Designing a minibinder for an oily helix edged with positive charge

How can a small protein cover a helix on which leucines and tryptophans sit beside lysines and arginine? Nonpolar side chains favor burial, while charged ones need water or a polar partner. This is the problem posed by a site on NADH dehydrogenase (ubiquinone) complex I, assembly factor 6, from Pentapetalae.

Target sequence: MNGASSAGGIRGALSYCVQQVRRYDYHHYLCLLELPANMRKAAFALRAFNVETSRAMDVASDPKIGLMRLLWWQEALDKIYSNKVIEHPVAQALTSVVSEHKVSKSWLKRAVEARINDANRENNDIPQTVEELEQYAEDTTSTILYSTLQAGGIKSTAADHAASHIGKASGLLLLLKSLPYHASRNHQFSYIPAKVAEKHGLLVHLSGQSEIKKDSREALCDAVFEMASVANAHLQKARQLAGSVPAEARPVLLPAVPAQVMLDSLAQVQFDVYDPRLAQGILGAPPLLFQLKLKWYSWRGKY

Starting binder: MKELIKQLEQFVKEIKDEADPEEIIEFLKRFFKEFKELFNDGGDDGDDFSEDDKEYFKEFLEAFEKLIEKLK

Every structure here is computed, and every verdict on binding comes from a prediction about the interface, not a measurement. Residues numbered up to 72 belong to the binder, and those from 286 to 300 to the target. Each trial modifies the current lead, initially the starting binder, and is compared with it.

1. In helix 1, Gln7 touches Pro286 and Leu288 and hydrogen-bonds to the backbone of Leu288 and Leu289, while Glu14 forms a salt bridge with Lys293. What does Q7N+E14K do?

Prediction: The variant ranks lower and is set aside. Asn7 keeps only Pro286, Lys14 finds no lasting partner, and Gln10 loses Leu289. Asparagine is probably too short to reach the backbone, and Lys293 may repel the new lysine.

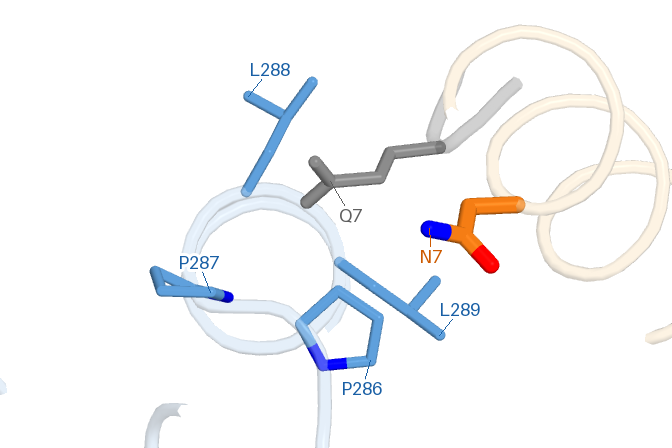
Q7N beside target Pro286, Leu288 and Leu289, with the old side chain gray, the new one orange and target residues blue. Only one of the repeated predictions is pictured each time, with dashes for its possible hydrogen bonds; a bond that most other predictions lack is treated as absent in the text.

2. Glu18 in helix 1 hydrogen-bonds to Trp296 and Arg300, Glu23 in helix 2 rests against Trp296, and both pair with the charge of Arg300. How does E18F+E23K fare?

Prediction: Predicted affinity falls sharply, and the current lead stays. The binder cannot be placed reliably, so its contacts are unknown. Removing both acids near Arg300 while adding a positive charge is a plausible cause.

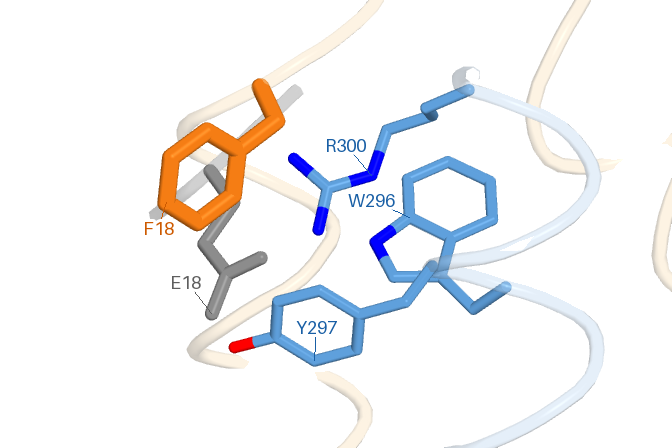
E18F with target Trp296, Tyr297 and Arg300.

3. Ile15 in helix 1 touches Trp296, Glu18 engages Trp296 and Arg300, and Phe31 in helix 2 lies against Leu288, Leu292 and Lys295. What follows from I15V+E18Q+F31Q?

Prediction: Predicted affinity rises, and this becomes the current lead. Val15 still meets Trp296, and Gln18 keeps the hydrogen bonds without the salt bridge. Gln31 retains Leu292 and Lys295, while Phe35 takes up Leu288 and Ile24 reaches Trp296. Smaller side chains may let their neighbors settle closer, but no single substitution can be credited.

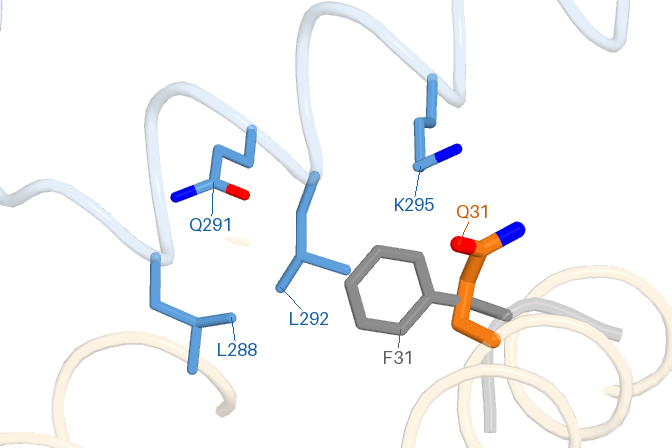
F31Q among target Leu288, Leu292 and Lys295.

4. Phe11 in helix 1 contacts Leu292, Lys293 and Trp296, Glu14 pairs with Lys293, and Asp44 in helix 2 has no regular target partner. What is the effect of F11Y+E14L+D44Y?

Prediction: The design ranks far lower, with no dependable bound arrangement, and is dropped. A hydroxyl in a largely nonpolar spot, the loss of the acid beside Lys293, or both could be responsible.

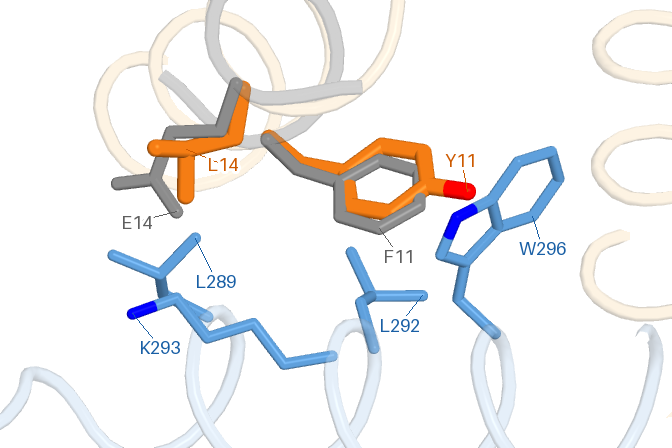
F11Y and E14L near target Leu292, Lys293 and Trp296.

5. Leu8 in helix 1 meets Leu288, while Ala19 in the following loop and Ile24 in helix 2 both touch Trp296. Where does L8Q+A19Y+I24M rank?

Prediction: Far lower, so the current lead stands. The modelled complex is too uncertain to read. Glutamine may spoil a nonpolar contact, and tyrosine may not fit where alanine does.

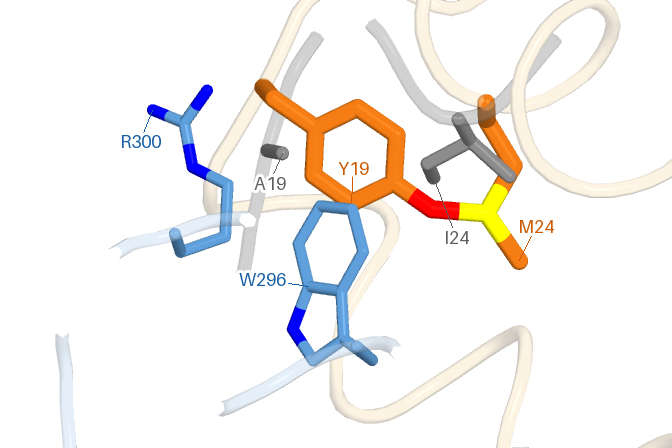
A19Y and I24M beside target Trp296 and Arg300.

6. Phe11 spans Leu292, Lys293 and Trp296, Ala19 borders Trp296, and Glu34 in helix 2 forms a salt bridge with Lys295. What happens with F11L+A19E+E34R?

Prediction: Predicted affinity decreases steeply, no trustworthy placement emerges, and nothing is kept. Leucine may underfill the ring's space, glutamate may crowd Trp296, and arginine may repel Lys295.

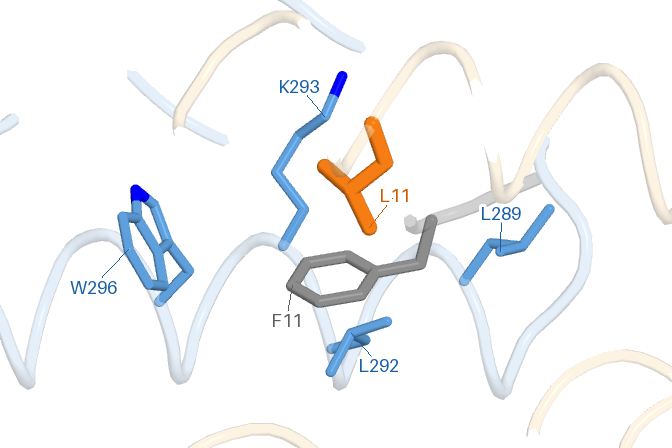
F11L with target Leu292, Lys293 and Trp296.

7. Phe11 and Gln31 share Leu292, the first also touching Lys293 and Trp296, the second Lys295. How does F11W+Q31F, which enlarges both, compare?

Prediction: Predicted affinity falls, leaving the current lead in place. Trp11 keeps the same partners, and Phe31 adds Gln291 and Trp299, but Leu4 and Gln7 lose their hold on Leu288. The added bulk may lever the start of helix 1 away from the target.

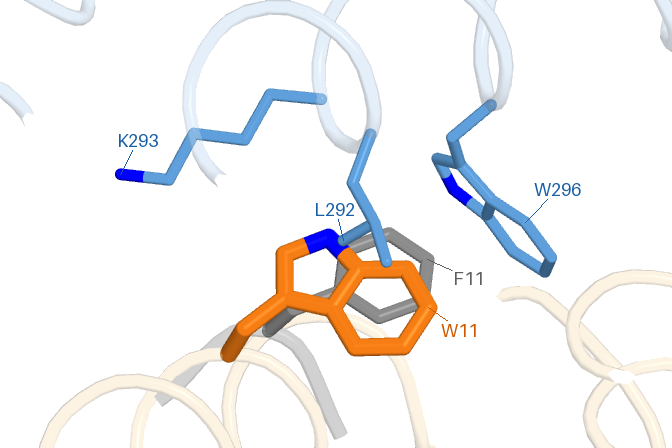
F11W near target Leu292, Lys293 and Trp296, with the old binder laid onto the new pose.

8. Gln7 bonds to the backbone of Leu288 and Leu289, Val15 touches Trp296, and Phe27 in helix 2 sits among Leu292, Lys295, Trp296 and Trp299. What comes of Q7H+V15A+F27A?

Prediction: Predicted affinity decreases greatly, and the variant, whose position on the target is unresolved, is discarded. The alanines probably leave gaps around Trp296, and histidine may not reproduce glutamine's hydrogen bonds.

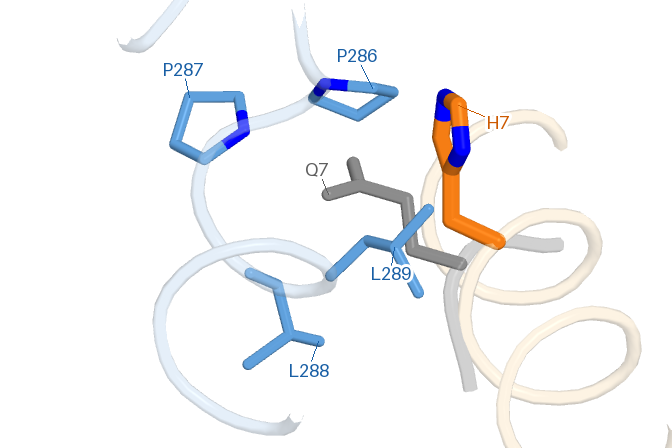
Q7H near target Pro286, Leu288 and Leu289, with the variant laid onto the earlier design's pose.

9. Along helix 2, Glu23 pairs with Arg300, Glu34 pairs with Lys295, and Phe27 contacts Leu292, Lys295, Trp296 and Trp299. What does E23D+F27Y+E34M yield?

Prediction: Predicted affinity is about unchanged, and the current lead remains. Tyr27 keeps the ring's contacts and hydrogen-bonds to the backbone of Leu292 and Trp296. Asp23 only grazes Trp296 and Trp299, and Met34 has no stable contact. Either the new bonds offset the lost salt bridges, or those bridges contribute little.

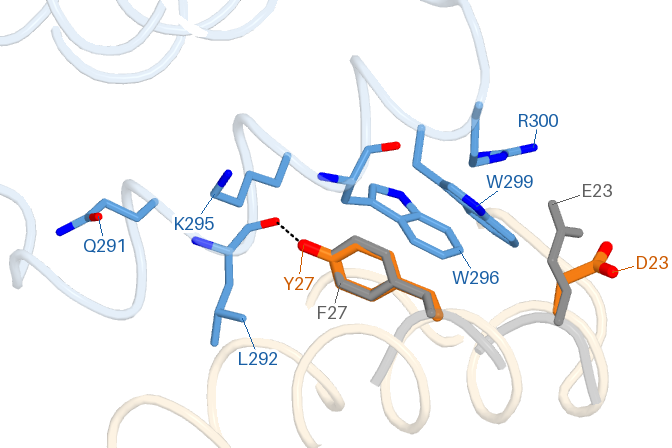
F27Y and E23D with target Leu292, Trp296, Trp299 and Arg300.

10. Arg30 in helix 2 leans on Trp299, and Phe60 in helix 3 on Leu288. How does R30L+F60L fare?

Prediction: Predicted affinity increases, making this the current lead. Each leucine keeps its predecessor's partner, although Leu4 eases off Leu288 and Gln7 no longer nestles against Leu289. Leucine may suit Trp299 by removing a positive charge near a basic site, but the contacts alone do not explain the gain.

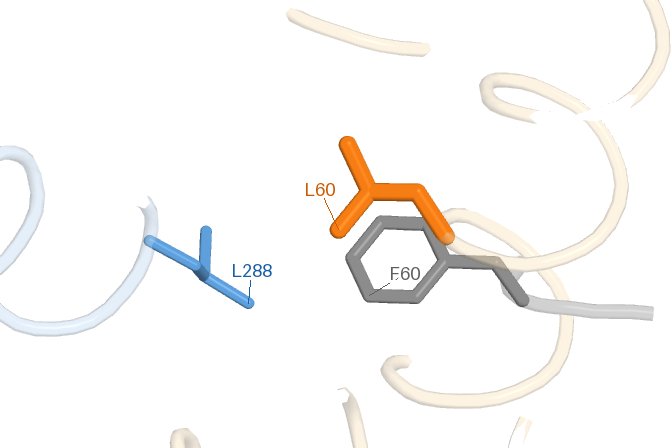
F60L beside target Leu288.

11. Leu4 in helix 1 now only brushes Leu288, and Lys36 in helix 2 has no consistent target contact. What is the effect of L4F+K36Q?

Prediction: The variant ranks about level and is not adopted. Phe4 settles against Leu288, while Gln36 stays unengaged. Leu288 already has other partners, so further coverage may add little.

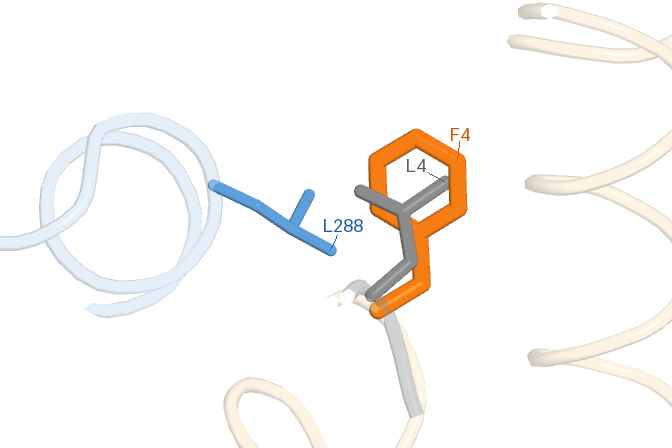
L4F beside target Leu288.

12. Neither Lys13 in helix 1 nor Glu55 in helix 3 keeps contact with the target. What follows from K13E+E55Q, which makes the binder more negative?

Prediction: Predicted affinity holds roughly steady, and the current lead is retained. Neither new side chain engages the target, so these charges are probably too remote to matter.

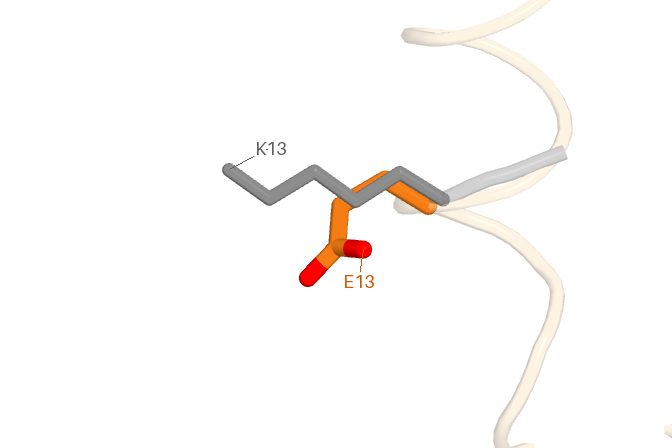
K13E, with no target residue near enough to be drawn.

13. Leu4 skims Leu288, while Glu37 in helix 2 and Lys66 in helix 3 lack target partners. Where does L4F+E37G+K66Q rank?

Prediction: About even with the current lead, which stays. Phe4 again meets Leu288, and Gly37 and Gln66 make no lasting contact. This further suggests that position 4 gains little from a ring.

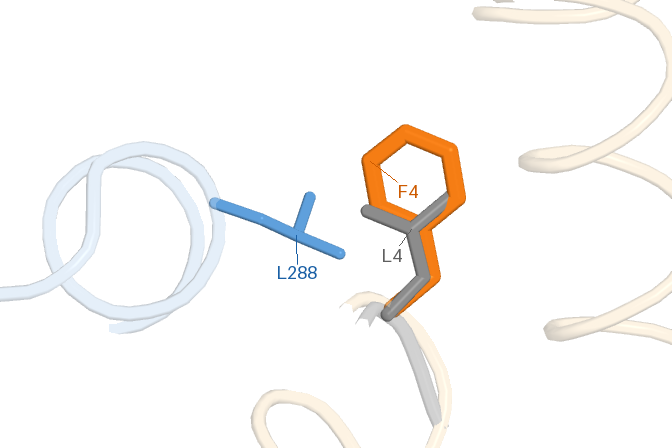
L4F with target Leu288.

14. In helix 2, Glu23 and Glu26 both touch Trp299, and Glu23 pairs with Arg300. What does E23Y+E26L do?

Prediction: Predicted affinity hardly moves, and the substitutions are not kept. Tyr23 lies against Trp296, Trp299 and Arg300 and hydrogen-bonds to Trp299, which Leu26 scarcely reaches. Gln18 trades its backbone hydrogen bond with Arg300 for another to the same residue. The ring's contacts may compensate for the lost salt bridge.

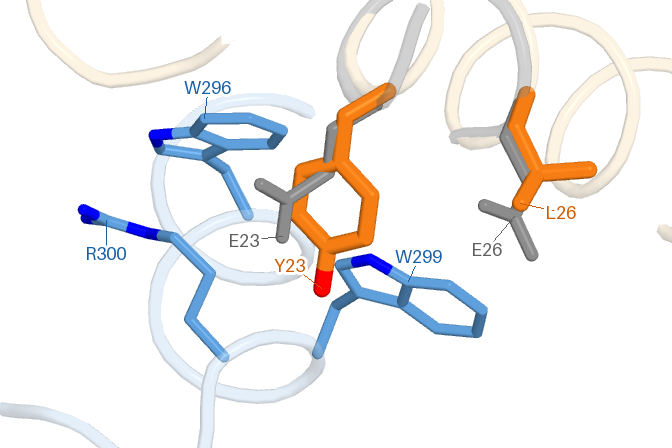
E23Y and E26L near target Trp296, Trp299 and Arg300.

The best design comes from trial 10. It carries I15V+E18Q+R30L+F31Q+F60L, ranks higher than the start and has a confidently modelled interface.

Final sequence: MKELIKQLEQFVKEVKDQADPEEIIEFLKLQFKEFKELFNDGGDDGDDFSEDDKEYFKELLEAFEKLIEKLK

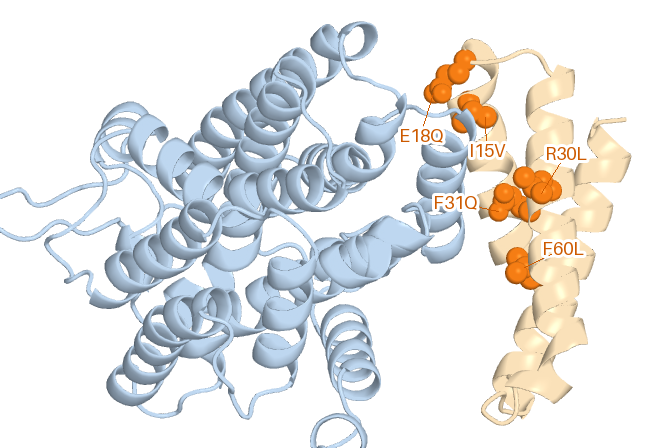
The final complex, with the target pale blue, the binder pale orange and side chains that differ from the start as orange spheres.

The predictions favor a closely fitted nonpolar face with polar edges. Phe11 and Phe27 cover the target's Leu292 and Trp296, and tyrosine appears tolerable at 27. Compact Val15, Ala19 and Ile24 surround Trp296, Leu8 and Leu60 meet Leu288, and Leu30 meets Trp299. Gln7 and Gln18 supply hydrogen bonds at opposite ends of the site, and Gln31 lies along Leu292 and Lys295. Glu14, Glu23 and Glu34 pair with Lys293, Arg300 and Lys295 respectively, though the acids at 23 and 34 seem replaceable when other contacts are gained.

The predictions disfavor designs that put positive charge at 14, 23 or 34, replace Gln7 or Phe11, enlarge Ala19, make Leu8 polar or strip the ring from 27. Every trial combines substitutions, so these warnings about single positions remain inferences.